Engineer: This site on a bacterial nucleotidyltransferase family protein mixes greasy helical surface with charged side chains and strand backbone. How does a nanobody cover the one while satisfying the others?

The target: MKLTREYVLEQLEQHAEELRAFGVTRIGLFGSVARGEASEDSDLDFVIELKEYTSDAFFDTAFFLEDLFGCKVDIGTIRSIRPELKDQILSEAVYAETI

The starting nanobody: QVQLVESGGGLVQAGGSLRLSCAASGRTYSIYDVGWFRQAQGKEREFVATISMIDDSTYYTNSVKGRFTISRDDATNTVYLQMNSLKPEDTAIYYCAALVTKLNEDTGLLVYTAYWGQGTQVTVSS

Modelled complex:
């Protein structure tokens, strides 16, 4: 199944409480799916903020998103974005509003 | 790419011990953390323990503290979960997971990707 930006964002909104339970305080979609350029083989690319940056929070978030969308996910953090890439990533990313 | 294979599961009586192994292969130098998770029938998968491949720091969920020990052997790229004083409530499929760093080819952003093993069953009889 080909994932759309609208579907992905809708699912994030519907599962906001679960994401908050892992400590996620912001989550945005970027990359090919956010640009409308995804194929059936595309990974999902997320940028997140966590209340506390711990291994279990990363694993729980990754596992949850992979199970929800049925594909491999890549997770970056806003605090780790290199300054020269920040404007590009932030202008491309589409954030879930209810987290 | 990273592949993970769990072993060491089985049937054990309450109070007994098991040692689970997670053998990693592929591009193992990019592994940042390794963890153990478990899923009992009808329940969500839950965190059990992690170890940092950078500084060997460990972290455990409260229900296993003092009974389970996570450790690693760099020579064999293997992570272990020593499980002592097992209880029926520990019955679950145990999954090994690795948190791997990579560069996103579209953006050059350093991101994390999780790789999972297929799991090994642990059954603790009363």
């Amino acid at each position: 199944m080909k994932l759309t930006r609208e579907y992905v964002l809708e699912q994030l909104e519907q599962h906001a409480e679960e994401l908050r339970a892992f400590g996620v305080t912001r989550i945005g979609l970027f990359g090919s799916v956010a640009r409308g350029e995804a194929s059936e083989d595309s990974d999902l690319d997320f940028v997140i903020e966590l209340k506390e940056y711990t291994s279990d929070a990363f694993f729980d978030t990754a596992f949850f998103l992979e199970d929800l969308f049925g594909c491999k996910v890549d997770i970056g953090t806003i605090r780790s974005i290199r300054p020269e890439l920040k404007d590009q990533i932030l202008s491309e990313a589409v954030y879930a509003e209810t987290i | 790419q990273v592949q993970l294979v769990e072993s060491g599961g089985g049937l054990v009586q309450a109070g007994g011990s098991l040692r689970l192994s997670c053998a990693a292969s592929g591009r193992t130098y990019s592994i940042y953390d390794v963890g153990w998770f478990r899923q009992a029938q009808g329940k969500e998968r839950e965190f059990v323990a992690t170890i940092s491949m950078i500084d060997d720091s460990t972290y455990y969920t409260n229900s296993v503290k003092g009974r389970f020990t996570i450790s690693r052997d760099d020579a064999t790229n293997t992570v272990y979960l020593q499980m002592n004083s097992l209880k029926p409530e520990d019955t679950a499929i145990y999954y090994c997971a690795a948190l791997v760093t990579k560069l996103n080819e579209d953006t050059g952003l350093l991101v994390y990707t999780a790789y999972w093993g297929q799991g090994t069953q642990v059954t603790v009889s009363s």

Analyst: Every structure and outcome here is predicted, not measured. Numbering runs sequentially along each chain, not by an antibody scheme. Each round changes the binder and is compared with the parent, the best design so far.

Engineer: Do Asp33Lys and Leu103Arg improve binding, or are they a liability?

Analyst: A predicted liability, so the parent stays. In CDR1, lysine keeps Asp33's hydrogen bond to target Ser55 but loses its contact with target Phe59. In CDR3, Leu103 has no lasting contact, while arginine approaches the like-charged target Arg82. Either could cost something.

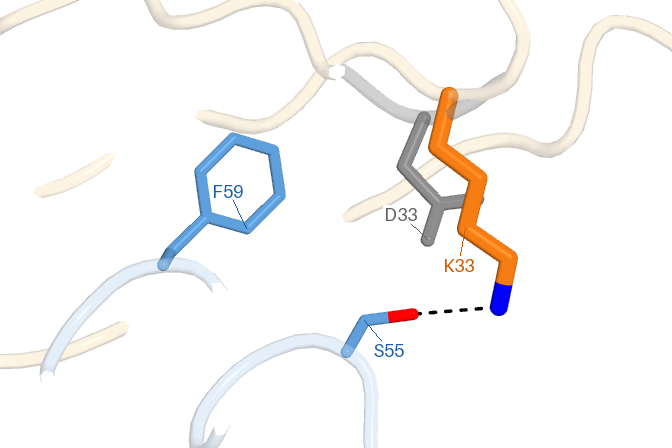
Asp33Lys beside target Ser55 and Phe59, with the old side chain gray, the new one orange and target residues blue. Each close-up shows one of several predicted models, with close polar atoms joined by dashes; a bond that most other predictions lack is treated as absent in the text.

Engineer: Is a variant with Leu103Arg and Asn104Tyr worse at binding than the parent?

Analyst: No, it is predicted to be better, and becomes the parent. Binder Asn104 hydrogen-bonds to target Asp45. Tyrosine keeps that bond, adds one to target Asp74 and lays its ring against target Phe30, while Arg103 only grazes the target. A ring with a polar tip plausibly suits this mixed patch, though neither replacement is isolated.

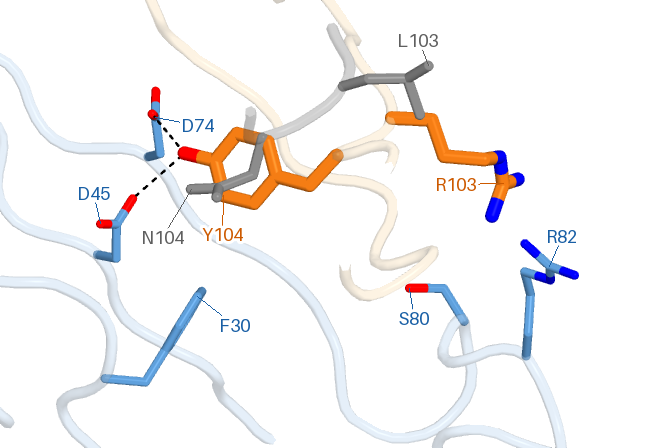
Asn104Tyr and Leu103Arg with target Phe30, Asp45, Asp74, Ser80 and Arg82.

Engineer: With Thr50Gln and Leu99Met, would you call it a stronger or weaker binder?

Analyst: Weaker, by prediction, so both are dropped. Thr50 in CDR2 touches target Ser55 and Phe59, but glutamine keeps only Ser55. Methionine, like Leu99 in CDR3, meets target Phe58 and Phe59. Poorer coverage of Phe59 may be the cost.

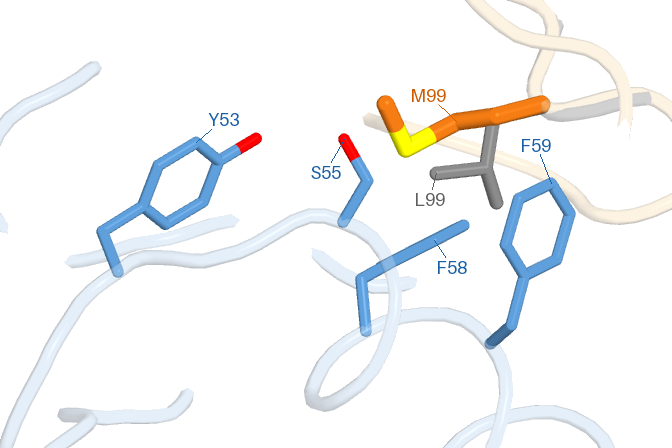
Leu99Met with target Tyr53, Ser55, Phe58 and Phe59.

Engineer: Imagine the parent with only Leu99Phe and Leu110His changed. How would its affinity compare?

Analyst: Predicted affinity is much lower, and the parent stands. Binder Leu99 sits against target Phe58 and Phe59, while Leu110 skims the target strand around Gly76. The variant has no reliable placement, so there are no new contacts to read. Crowding by a rigid ring at 99 is only a guess.

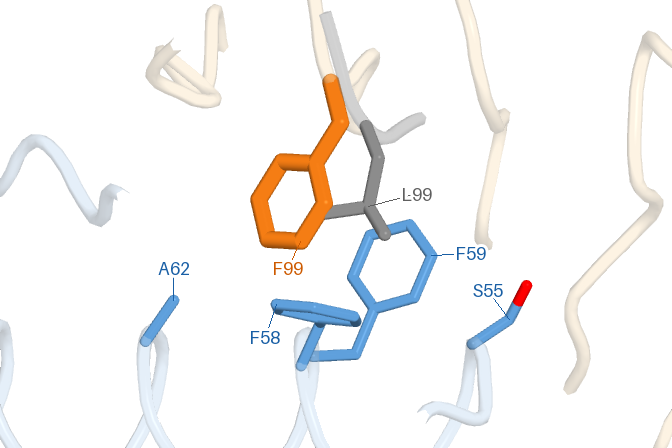
Leu99Phe with target Ser55, Phe58, Phe59 and Ala62.

Engineer: Do Ala97Arg and Tyr112Glu weaken or strengthen the grip?

Analyst: They greatly weaken the predicted grip and are discarded. In the parent's CDR3, Ala97 touches target Phe59, and Tyr112 rests against target Phe58 while pairing its backbone with target Ile75. Again the variant's position is uncertain. Both put charge beside aromatic rings, where shedding water is probably expensive.

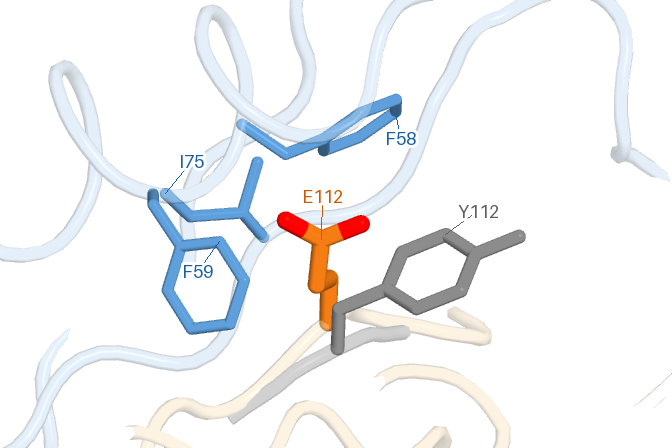
Tyr112Glu laid onto the parent's pose, with target Phe58, Phe59 and Ile75.

Engineer: Suppose someone swaps in Val111Thr and Ala114Leu. Is that an upgrade?

Analyst: Yes, a predicted upgrade, and the new parent. Ala114 in CDR3 offers just a backbone hydrogen bond to target Lys72. Leucine keeps it and reaches target Phe59, Ala62, Phe63 and Glu66. Threonine retains Val111's contacts with target Ile75 and Gly76 but loses Asp74. Covering that largely nonpolar helix face is the likelier benefit, although the two come together.

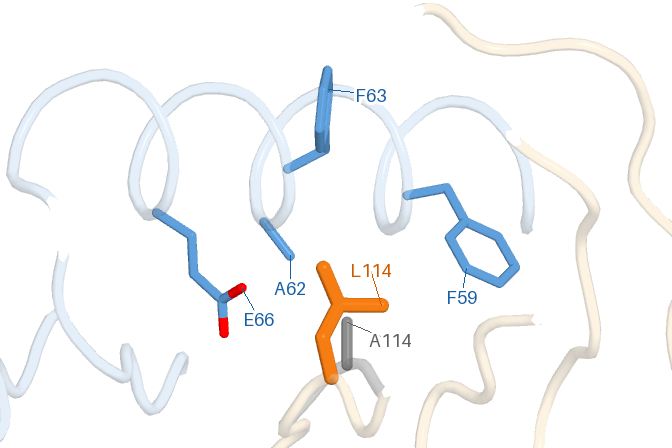
Ala114Leu with target Phe59, Ala62, Phe63 and Glu66.

Engineer: Do Val34Ile and Tyr59Ala help binding, or hurt it?

Analyst: Neither; the prediction is about neutral, and the parent is kept. Binder position 34 only brushes target Phe59 with either side chain. Alanine gives up most of the contact between CDR2's Tyr59 and target Asp56, which suggests that contact contributes little.

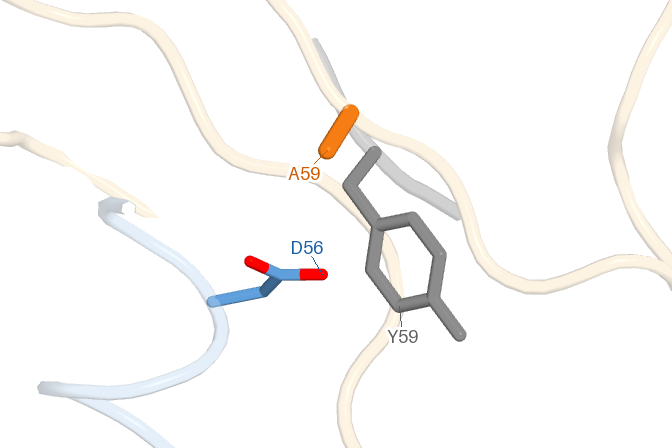
Tyr59Ala beside target Asp56.

Engineer: Is the Leu99Ser and Gly108Ala variant worse at binding than the parent?

Analyst: Yes, far worse in the prediction, so we keep the parent. Serine still touches target Phe58 but loses Leu99's contact with Phe59, and the binder shifts. Gly108 lightly touches target Ser80 through Arg82; alanine grazes Arg82 and Leu85. A small polar group probably covers the rings poorly, and losing glycine may also strain the loop.

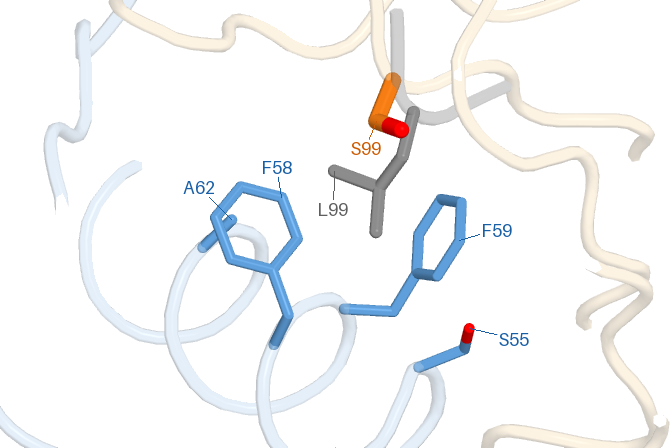
Leu99Ser with target Ser55, Phe58, Phe59 and Ala62.

Engineer: Would Thr107Ser and Leu110Phe make a stronger or weaker binder?

Analyst: A much weaker one, as modelled, and neither is kept. In this parent, Thr107 pairs its backbone with target Arg82 and touches target Ile89. Leu110's backbone hydrogen-bonds to target Thr77 and Ser80. The new residues lose all of these and merely skim the surface. Side chains can apparently decide whether a loop's backbone lines up.

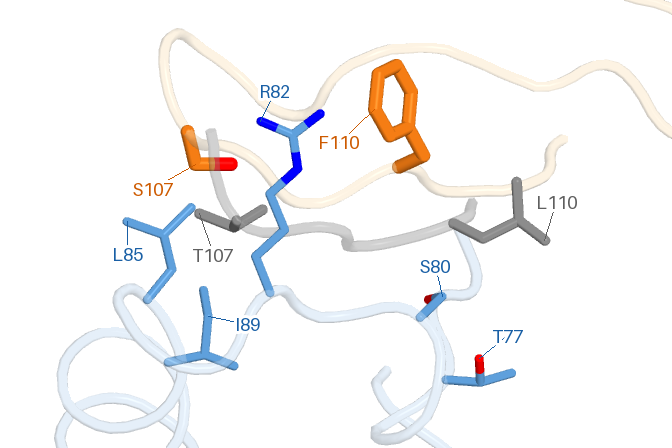
Leu110Phe and Thr107Ser with target Thr77, Ser80, Arg82, Leu85 and Ile89.

Engineer: Picture a version differing only by Lys102Trp. How does its affinity compare?

Analyst: Its computed affinity is lower, so the lysine stays. Neither side chain at this CDR3 position holds a lasting contact here, and the contacts don't explain the loss. In the starting design, Lys102 forms salt bridges with target Asp43 and Asp74, so its charge may still matter.

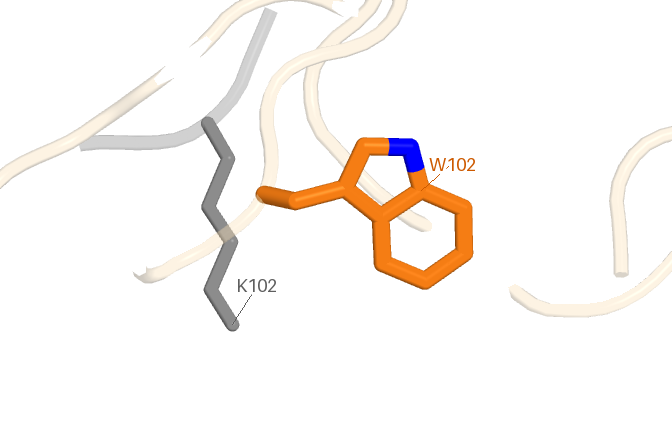
Lys102Trp, with no target residue close enough to be drawn.

Engineer: Do Tyr112Val and Thr113His loosen or tighten the hold on the target?

Analyst: They loosen the predicted hold greatly, leaving the parent in place. Valine keeps the backbone pairing with target Ile75 but loses Tyr112's contacts with target Phe58 and Thr77. Histidine preserves Thr113's contact with target Lys72 and hydrogen bond to Asp74. That points toward the missing ring, without proving it.

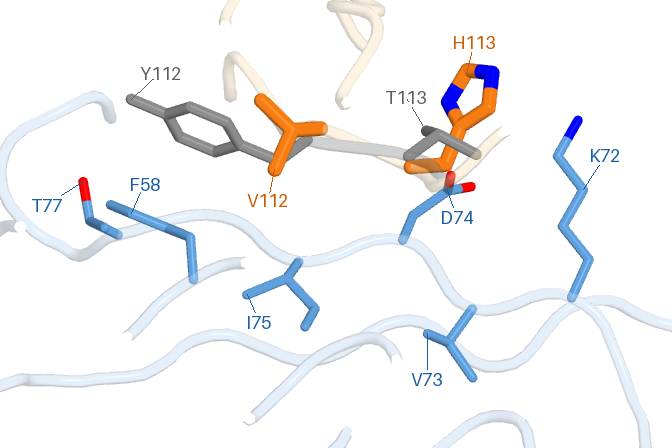
Tyr112Val and Thr113His with target Phe58, Lys72, Val73, Asp74, Ile75 and Thr77.

Engineer: Would swapping in Thr107Glu and Gly108Gln be an upgrade?

Analyst: No, a large predicted downgrade, and both are dropped. Glutamate loses Thr107's hold on target Arg82 and Ile89. Glutamine reaches target Leu85 more fully than glycine does, but binder Leu110 loses its backbone pairing with target Thr77. The longer side chains may unseat this part of CDR3.

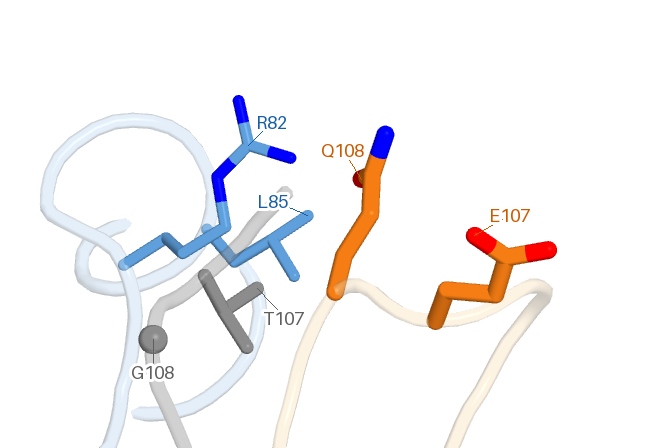
Thr107Glu and Gly108Gln with target Arg82 and Leu85, the old binder laid onto the new pose.

Engineer: Are Tyr59Leu and Tyr112Gly an improvement or a liability?

Analyst: A severe predicted liability, so the parent remains. Leucine loses binder Tyr59's contact with target Asp56. Glycine keeps the backbone pairing with target Ile75 but leaves Phe58 and Thr77 untouched. Since an earlier variant tolerates losing Tyr59, position 112 is the likelier cause: backbone pairing alone seems insufficient.

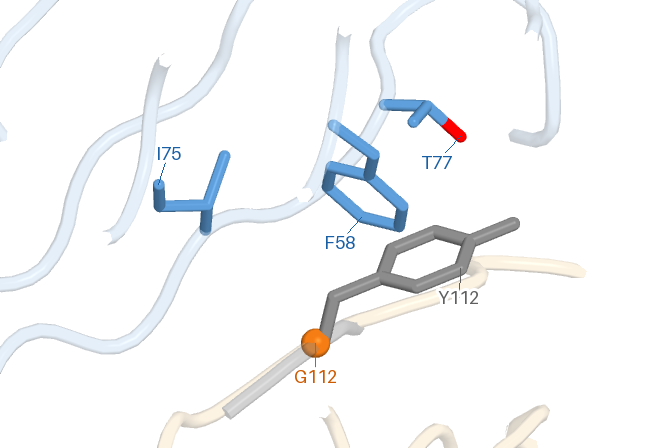
Tyr112Gly with target Phe58, Ile75 and Thr77.

Engineer: Is the Tyr32Lys variant worse at binding than the parent?

Analyst: No, it is predicted to bind better, and becomes the parent. Tyr32 in CDR1 leans on target Phe58, whereas lysine only brushes Ser55 and Phe58. Binder Thr50 regains contact with target Ser55. The gain belongs to this replacement, but the contacts hardly explain it. Positive charge might suit the acidic target, though no salt bridge appears.

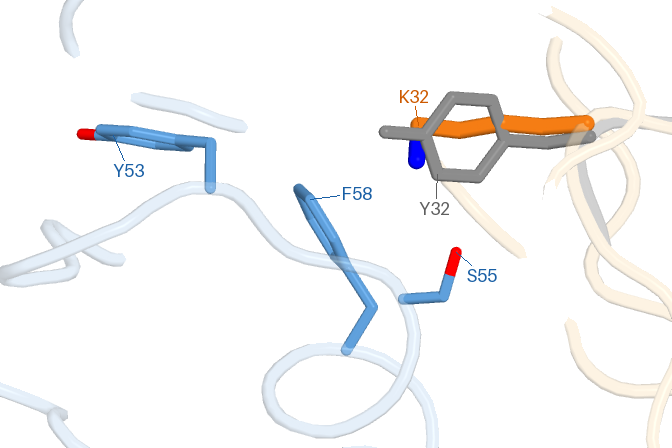
Tyr32Lys with target Tyr53, Ser55 and Phe58.

Engineer: With Leu109Val, is it a stronger or weaker binder?

Analyst: Weaker, according to the prediction, so leucine stays. Leu109 in CDR3 lies against target Gly76 and Ile81, while valine meets Phe30 and Ile89 instead. Binder Glu105 and Thr107 also lose their backbone hydrogen bonds to target Arg82. The shorter side chain stays nonpolar but seems to seat the loop differently.

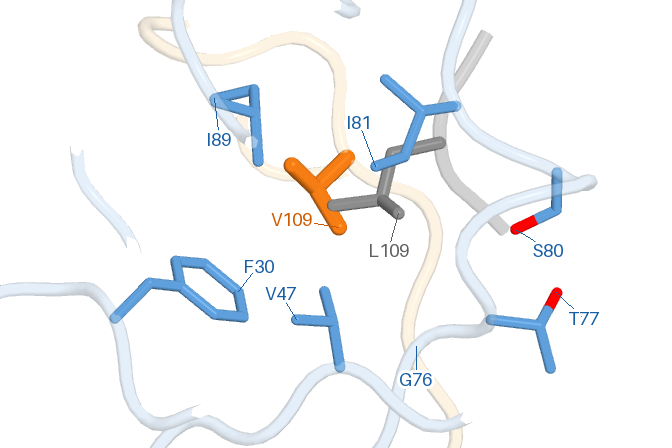
Leu109Val with target Phe30, Val47, Gly76, Thr77, Ser80, Ile81 and Ile89.

Engineer: Imagine the parent with Asp106Ser and Leu110Phe. How would affinity compare?

Analyst: Predicted affinity is lower, and neither is adopted. Serine loses Asp106's backbone hydrogen bond to target Arg82. Phenylalanine again forfeits Leu110's backbone bonds to target Thr77 and Ser80. That repeated loss suggests the ring fits poorly, although it never appears alone.

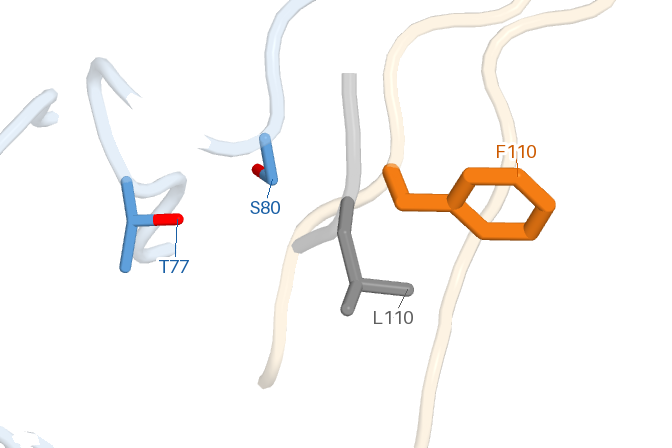
Leu110Phe with target Thr77 and Ser80.

Engineer: Which design is best overall?

Analyst: The one carrying Tyr32Lys, Leu103Arg, Asn104Tyr, Val111Thr and Ala114Leu. It is predicted to bind far better than the start, with a confidently modelled interface.

Its sequence: QVQLVESGGGLVQAGGSLRLSCAASGRTYSIKDVGWFRQAQGKEREFVATISMIDDSTYYTNSVKGRFTISRDDATNTVYLQMNSLKPEDTAIYYCAALVTKRYEDTGLLTYTLYWGQGTQVTVSS

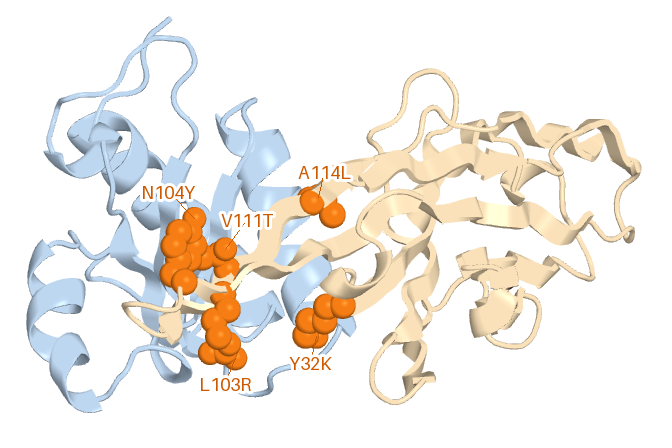
The whole final complex, with the target pale blue, the binder pale orange and side chains differing from the start as orange spheres.

Engineer: What does this target want from a binder?

Analyst: The predictions favor nonpolar cover for target Phe58, Phe59 and Phe63. That means leucine at binder positions 99 and 114 and tyrosine at 112, supported by framework Phe37 and Trp116. Binder Asp33 and Thr50 cover target Ser55 and Phe59.

They also favor a CDR3 whose backbone bonds to target Lys72, Ile75, Thr77, Ser80 and Arg82, apparently helped by compact Thr107, flexible Gly108 and leucines at 109 and 110. Lysine is preferred over tyrosine at binder position 32 and over tryptophan at 102. Binder Tyr104 arrives with a gain, but its early contacts don't persist in the final model, and binder Tyr59 looks dispensable.

Avoid shrinking binder residues 109 or 112, adding rings at 99 or 110, and putting charge at 97 or 112. Most of those warnings come from paired replacements, so the blame for each remains an inference.